Q: The target is MazF, a toxin from Pseudomonadota: MPPMTSYRFGDIVLVPFPFSNLTESKQRPAVIVSPAAYQQARPDCILLAITSQIRAPLSYGEALIDDWKAAGLLKPSLFKPLIFTVEQSLIRRRLGALMQSDQETLGGIIRLIMQQGLSA

The starting binder is an antibody Fv: VH: QVQLVESGGGVVRPGRSLRLSCAASGFSSSYSTMNWVRQAPGKGLEWVAYIEALRGRKYYRDSVKGRFTISRDDSKNTLYLQMNSLRTEDTAVYYCARGPSIQIGPNQRLNWMLVWGLGTTVTVSS VL: DIVMTQSPLSLSVTPGEPASISCRSSQSLLYSNGILNLDWYLQKPGHSPQLLIYLGSLRASGVPDRFSGSGSGTEYTLKISRVEAEDVGVYYCMQSFQNSRTFGQGTKLEIK

Computed backbone of the complex, before any changes:
């Protein structure tokens, strides 16, 4: 077991993931959206959901992950605009990290869904 | 590592056809919005066409509708521009460009053109 | 058809000084508060275009923080706080509202 892991924006991790229609928690990939300073100061991470269940047309705030294989994902995947928190101790492992273009897409999604409260 | 390489440019007479290719590597082109952008000698940039990720809906500038067809072959990870009935004003360097996108409505997306190829030159002259 | 109008078309700047490039659209490009269907591209001499700013104000990866984008529904500005020699080239705004794309005419930036 590593003594300390510092997760960063864009890291892809396996976490327990809540389902609205299930009582059990399944491990799913998700992307860290909180900065390293957050993880250093707090016991949790802020995450954005990832799914391999791709249906066209995509829903509001969804975007495909262009370089999913390079990021450490096993299947073509997309970002869902679903933000949640998980205790860092519950992160199963780090799968990889987003490539630059997908980090830019992630930044665009965060701007889209959260900027309304930041505009003034 | 992520690359777009155009080919198929050349010199042709008006009324003839050319097919441009854009080979993608380091990513799957079917998961990005793909664009053709052109630049006439000494002029500015002009968007030509794009094809959406997944469903592959196609959009064209008015001046090329009915003459140009954008398409892709997912098995070859290659984008195409079939240019028919070429005119002298189609003379340009043609770039392909990858544009990630975020869905915001049934027919609306936010997107931008992040990765660009080096271009291929098309000259249409008598 | 959304018309994009850039000004100035040519700009000569002393190194270290600020520069400002304006772009105006014939209709609003605002999607939501602060998100604009507007991008800025730089084409350096002899090179392909490169993305600088997307969605009105987000810097593309690797773009220095001396570049900033801002604007309202029809008026947009690219600012360079301190111009450097590598900033020479032609700057284009581009609208991406719905299913069309239109570039401005371009602004050539030169060093004095």
């Amino acid at each position: 077991m590593p003594p300390m892991t510092s997760y960063r924006f864009g890291d892809i991790v396996l976490v327990p993931f809540p389902f609205s229609n299930l009582t059990e928690s399944k491990q799913r990939p998700a992307v860290i959206v909180s900065p390293a300073a957050y993880q250093q100061a707090r016991p949790d991470c802020i995450l954005l959901a990832i799914t391999s269940q791709i249906r066209a047309p995509l829903s509001y705030g969804e975007a495909l992950i262009d370089d999913w294989k390079a990021a450490g994902l096993l299947k073509p995947s997309l970002f869902k605009p679903l933000i949640f928190t998980v205790e860092q101790s519950l992160i199963r492992r780090r799968l990889g990290a987003l490539m630059q273009s997908d980090q830019e897409t992630l930044g665009g999604i965060i701007r889209l869904i959260m900027q309304q409260g930041l505009s003034a | 590592q992520v690359q777009l390489v155009e080919s198929g440019g050349g010199v042709v007479r008006p009324g003839r056809s050319l097919r441009l290719s854009c080979a993608a590597s380091g990513f799957s082109s079917s998961y990005s919005t793909m664009n053709w952008v052109r630049q006439a000698p000494g002029k500015g940039l002009e968007w030509v066409a794009y094809i959406e990720a997944l469903r592959g809906r196609k959009y064209y500038r008015d001046s090329v509708k009915g003459r140009f067809t954008i398409s892709r072959d997912d098995s070859k990870n290659t984008l195409y521009l079939q240019m028919n009935s070429l005119r002298t004003e189609d003379t340009a360097v043609y770039y392909c460009a990858r544009g990630p996108s975020i869905q915001i409505g049934p027919n609306q997306r936010l997107n931008w053109m992040l990765v660009w190829g080096l271009g291929t030159t098309v000259t249409v002259s008598s | 058809d959304i018309v994009m109008t850039q000004s100035p078309l040519s700009l000569s700047v002393t190194p270290g000084e600020p520069a400002s490039i304006s772009c105006r659209s014939s209709q609003s490009l605002l999607y939501s508060n602060g998100i604009l269907n507007l991008d800025w591209y730089l084409q350096k001499p002899g090179h392909s275009p490169q993305l600088l700013i997307y969605l009105g104000s987000l810097r593309a990866s690797g773009v220095p923080d001396r570049f900033s984008g801002s604007g309202s529904g029809t008026e947009y500005t690219l600012k360079i706080s301190r111009v450097e020699a590598e900033d020479v080239g032609v700057y284009y705004c581009m609208q991406s509202f719905q299913n069309s794309r239109t570039f401005g005419q371009g602004t050539k930036l030169e060093i004095k």

Where do they meet?

A: The heavy chain (HC) covers the target's loops and strand from Ile54 to Asp67. Both it and the light chain (LC) meet the target helix from Gln100 to Leu112. Numbering is sequential along each chain. All structures here are computed, so every effect on binding is a prediction, not a measurement.

Q: LC Ser61 hydrogen-bonds to target Gln100 and, through its backbone, to target Glu104. What does LC p.Ser61Pro do?

A: It is predicted to be severely damaging. No reliable pose emerges, perhaps because proline constrains the loop and has no backbone NH to donate.

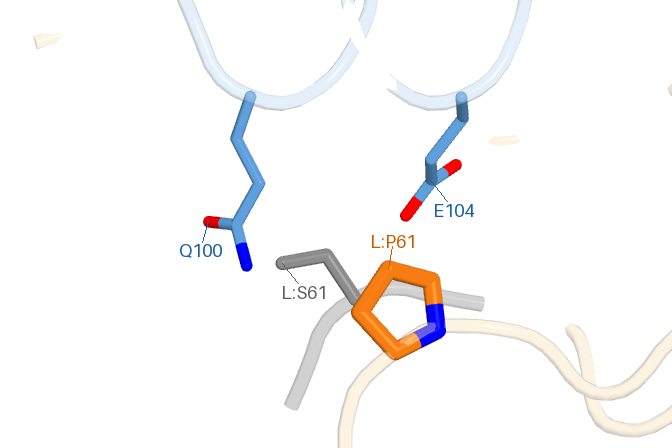
LC p.Ser61Pro, with the old side chain gray, the new one orange, and target Gln100 and Glu104 blue. In every panel, a dashed line is a polar contact in that particular model; the description keeps to bonds found in a majority of the models.

Q: HC Leu114 rests against target Ser101 and Glu104. What about HC p.Leu114Arg?

A: Predicted affinity increases, and this mutant becomes the incumbent. Arginine forms a salt bridge with target Glu104, so complementary charge probably helps.

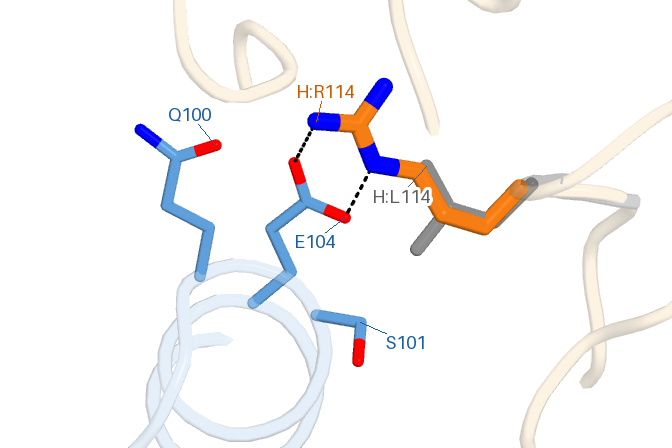
HC p.Leu114Arg beside target Gln100, Ser101 and Glu104.

Q: HC Ser32 hydrogen-bonds to target Asp66. How does HC p.Ser32Tyr fare?

A: The mutant is expected to be a far weaker binder. Its placement is uncertain, but the ring may be too large for this spot.

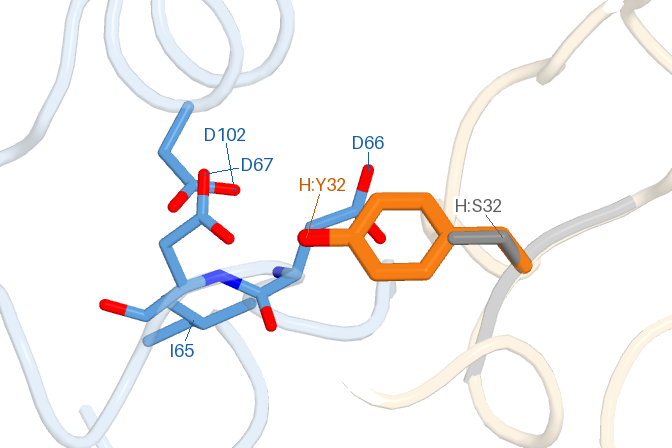
HC p.Ser32Tyr, overlaid on the incumbent's pose, with target Ile65, Asp66, Asp67 and Asp102.

Q: HC Ser29 has no stable contact with the target. Does HC p.Ser29Ile matter?

A: It is predicted to be advantageous and is carried forward. Isoleucine makes no lasting contact either. Elsewhere, HC Arg98 gains a hydrogen bond to target Ser101 while other contacts come and go, leaving the cause unclear.

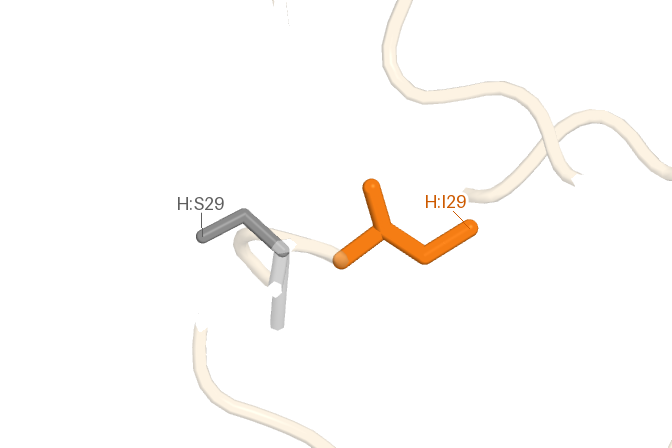
HC p.Ser29Ile, with no target residue near enough to show.

Q: LC Ala60 grazes target Glu104. What happens with LC p.Ala60Tyr?

A: Predicted affinity decreases sharply, and no convincing complex forms in the model. The added bulk may disturb how this loop sits against the helix.

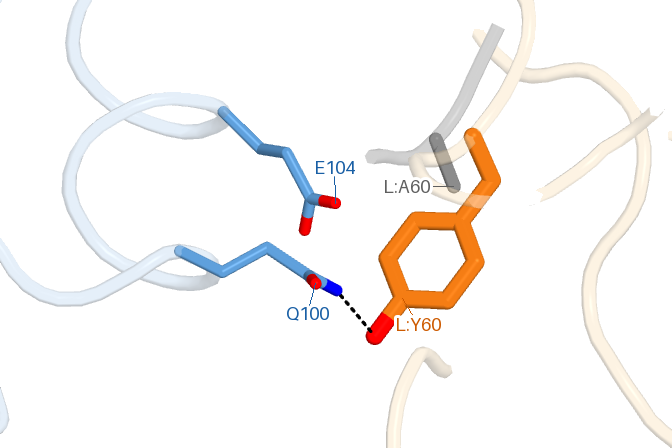
LC p.Ala60Tyr near target Gln100 and Glu104.

Q: LC Ser57 hydrogen-bonds to target Arg111. And LC p.Ser57Asn?

A: It is predicted to be tolerated, with no clear gain, so the incumbent stays. Asparagine makes the same bond, suggesting that either small polar residue serves.

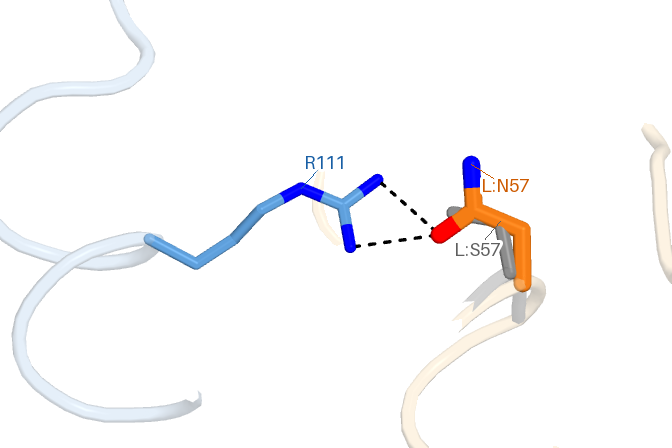
LC p.Ser57Asn with target Arg111.

Q: In the incumbent, HC Arg114 touches target Ser101, hydrogen-bonds to Gln100 and pairs with Glu104. What of HC p.Arg114Tyr?

A: That mutant is far inferior by the score and lacks a dependable pose. Tyrosine cannot form the salt bridge, but neither could leucine, so its rigid ring probably fits poorly too.

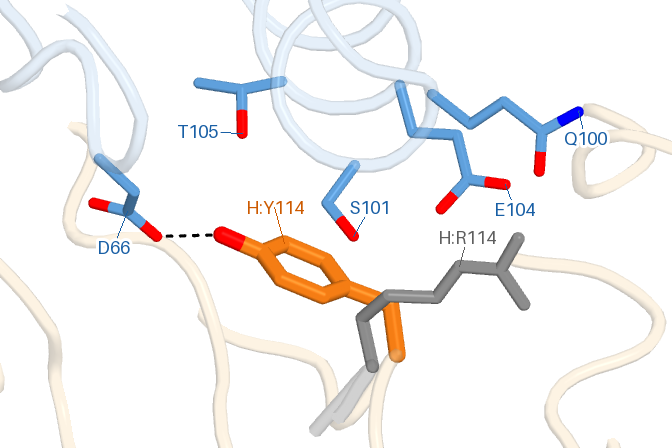
HC p.Arg114Tyr among target Asp66, Gln100, Ser101, Glu104 and Thr105.

Q: LC Tyr31 lies against target Leu112. How does LC p.Tyr31His compare?

A: Predicted affinity is about unchanged, and the edit is not kept. Histidine holds no steady contact, but LC Asn33 now meets target Leu112, which may compensate.

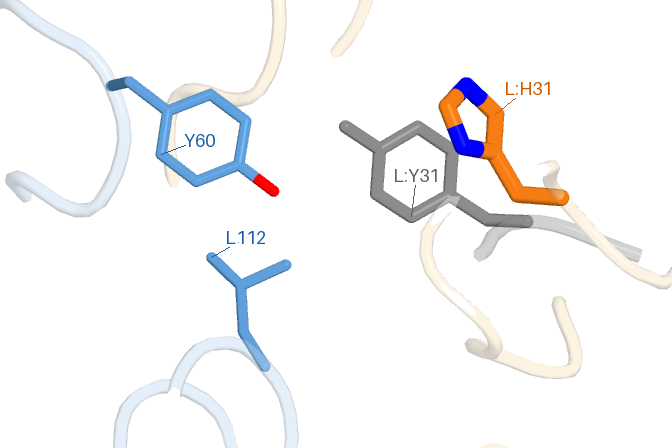
LC p.Tyr31His near target Tyr60 and Leu112.

Q: HC Tyr31 contacts target Ile54 and Pro76. What comes of HC p.Tyr31Trp?

A: It is roughly level by the score, so tyrosine stays. Tryptophan adds target Leu64, Asp66, Trp68 and Ser77, plus a hydrogen bond to the target's Ile65 backbone. However, HC Leu54 loses target Ile54 and Ala56, possibly cancelling the benefit.

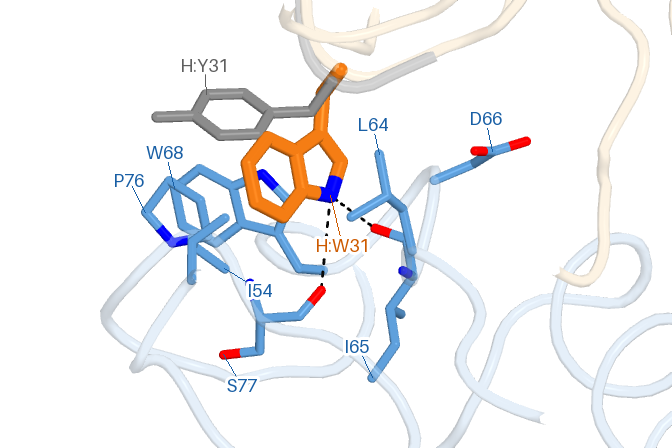
HC p.Tyr31Trp with target Ile54, Leu64, Ile65, Asp66, Trp68, Pro76 and Ser77.

Q: HC Ile102 nestles against target Gly61, Gly108 and Ile109. What does HC p.Ile102Tyr do?

A: A much weaker binder is expected, with no trustworthy pose. The space between the target's strand and helix is probably too tight for tyrosine.

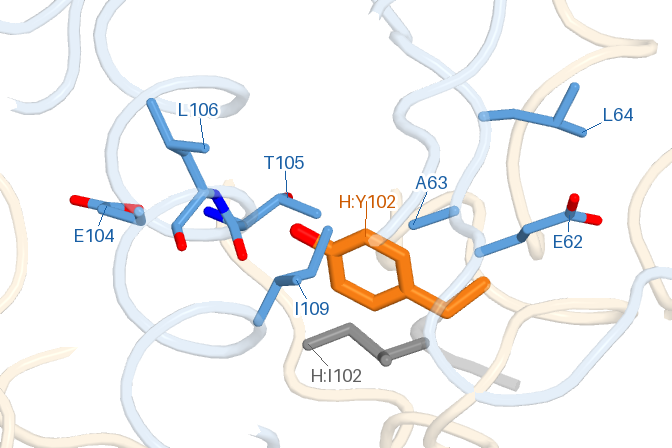
HC p.Ile102Tyr, overlaid on the incumbent's pose, with target residues including Ala63, Thr105 and Ile109.

Q: HC Phe27 brushes target Asp66 and Asp67. What about HC p.Phe27Arg?

A: Predicted affinity decreases. The arginine forms salt bridges with both aspartates, but HC Arg98 loses its bridge to target Asp67 and its packing against Asp66. The two arginines may compete for one acidic patch.

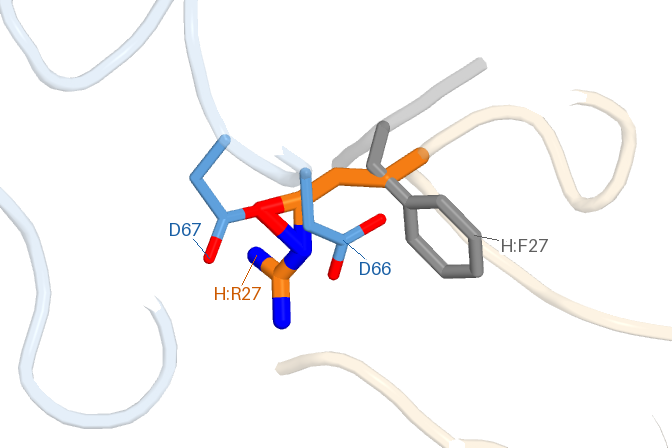
HC p.Phe27Arg beside target Asp66 and Asp67.

Q: Back at HC Ile102, against target Gly61, Gly108 and Ile109, how does HC p.Ile102Ala fare?

A: It is inferior by the score. Alanine touches only target Ala63, and LC contacts with target Arg111 and Leu112 thin out. It likely underfills the space that isoleucine occupies.

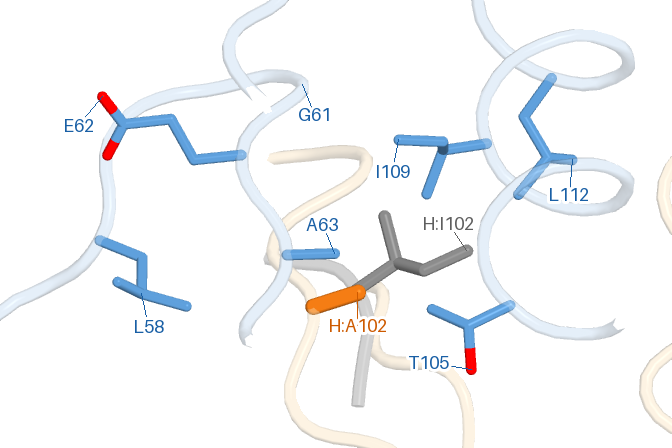
HC p.Ile102Ala with target residues including Gly61, Ala63, Ile109 and Leu112.

Q: HC Trp112 leans on target Thr105. What follows from HC p.Trp112Leu?

A: The edit is predicted to be highly damaging, and the mutant cannot be placed with confidence. The large ring may support the loop's shape as well as covering the helix.

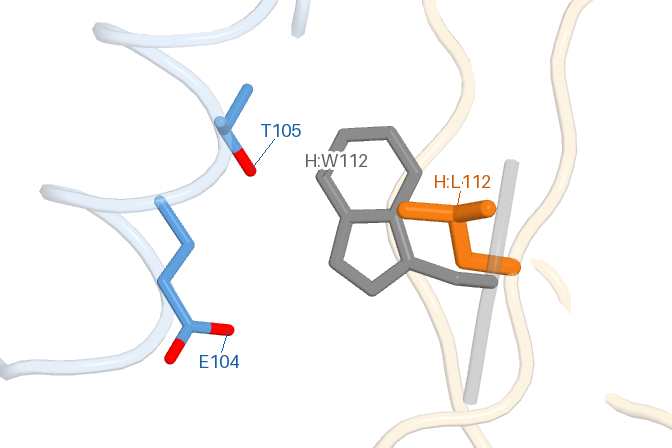
HC p.Trp112Leu near target Glu104 and Thr105.

Q: And HC p.Ser32Ala, at the serine that bonds to target Asp66?

A: It is predicted to be tolerated, though the incumbent stands. Alanine only skims that aspartate. Given the tyrosine result, small size seems to matter more than the hydrogen bond.

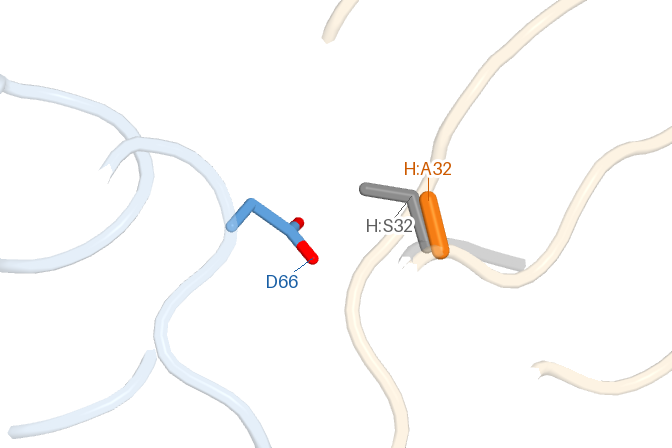
HC p.Ser32Ala with target Asp66.

Q: HC Leu110 just reaches target Leu112. What is the effect of HC p.Leu110Thr?

A: This mutant is expected to be a weaker binder. Threonine has no persistent contact, LC Tyr31 loses target Leu112, and LC Asn33 loses target Gln115 and Gln116. Leucine may help position that LC loop.

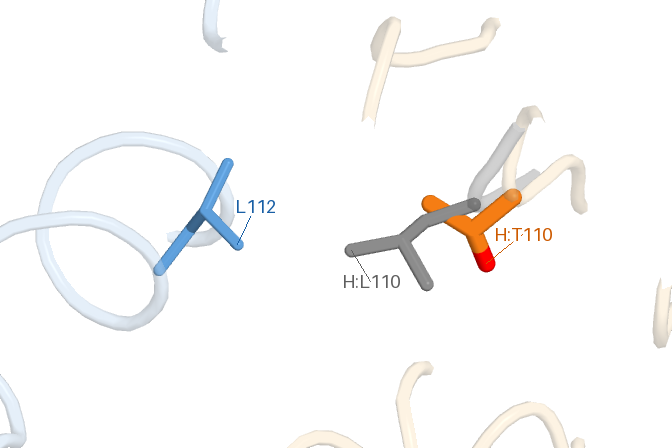
HC p.Leu110Thr near target Leu112.

Q: HC Pro100 lightly touches target Asp66, Ser101 and Thr105. How does HC p.Pro100Asn compare?

A: It is superior by the score and becomes the incumbent. Asparagine hydrogen-bonds to target Thr105 and to both the side chain and backbone of target Ser101. It probably satisfies polar groups that proline could not.

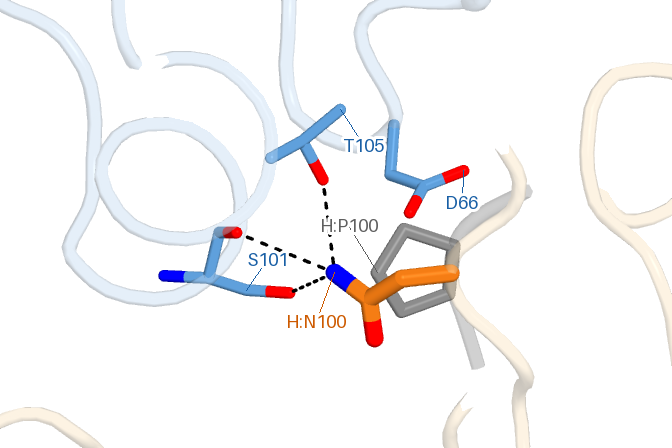
HC p.Pro100Asn with target Asp66, Ser101 and Thr105.

Q: Which design is best overall?

A: The one carrying HC p.Ser29Ile/p.Pro100Asn/p.Leu114Arg, which is expected to be a far stronger binder than the start and has a confidently modelled interface.

Its sequence is: VH: QVQLVESGGGVVRPGRSLRLSCAASGFSISYSTMNWVRQAPGKGLEWVAYIEALRGRKYYRDSVKGRFTISRDDSKNTLYLQMNSLRTEDTAVYYCARGNSIQIGPNQRLNWMRVWGLGTTVTVSS VL: DIVMTQSPLSLSVTPGEPASISCRSSQSLLYSNGILNLDWYLQKPGHSPQLLIYLGSLRASGVPDRFSGSGSGTEYTLKISRVEAEDVGVYYCMQSFQNSRTFGQGTKLEIK

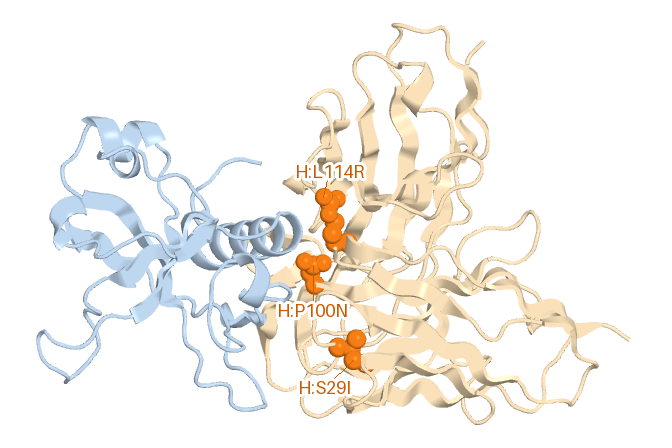
The whole final complex, with the target pale blue, the binder pale orange and the changed side chains as orange spheres.

Q: What does this target want from a binder?

A: The predictions favor an arginine at each acidic patch: HC Arg98 at target Asp66 and Asp67, and HC Arg114 at target Glu104. They also favor a hydrogen-bonding side chain, HC Asn100, facing target Ser101 and Thr105. Hydrophobic fit appears to rest on the midsized HC Ile102 between strand and helix, the large HC Trp112 over the helix, and HC Leu110 in support. Isoleucine is preferred to serine at HC position 29, for unclear reasons. There is some latitude at LC Ser57 and at Tyr31 of either binder chain.

The predictions argue against tyrosine at HC positions 32, 102 and 114 or LC position 60, proline at LC position 61, and a second arginine reaching the aspartates from HC position 27. New contacts may bring no predicted gain when neighboring residues lose theirs.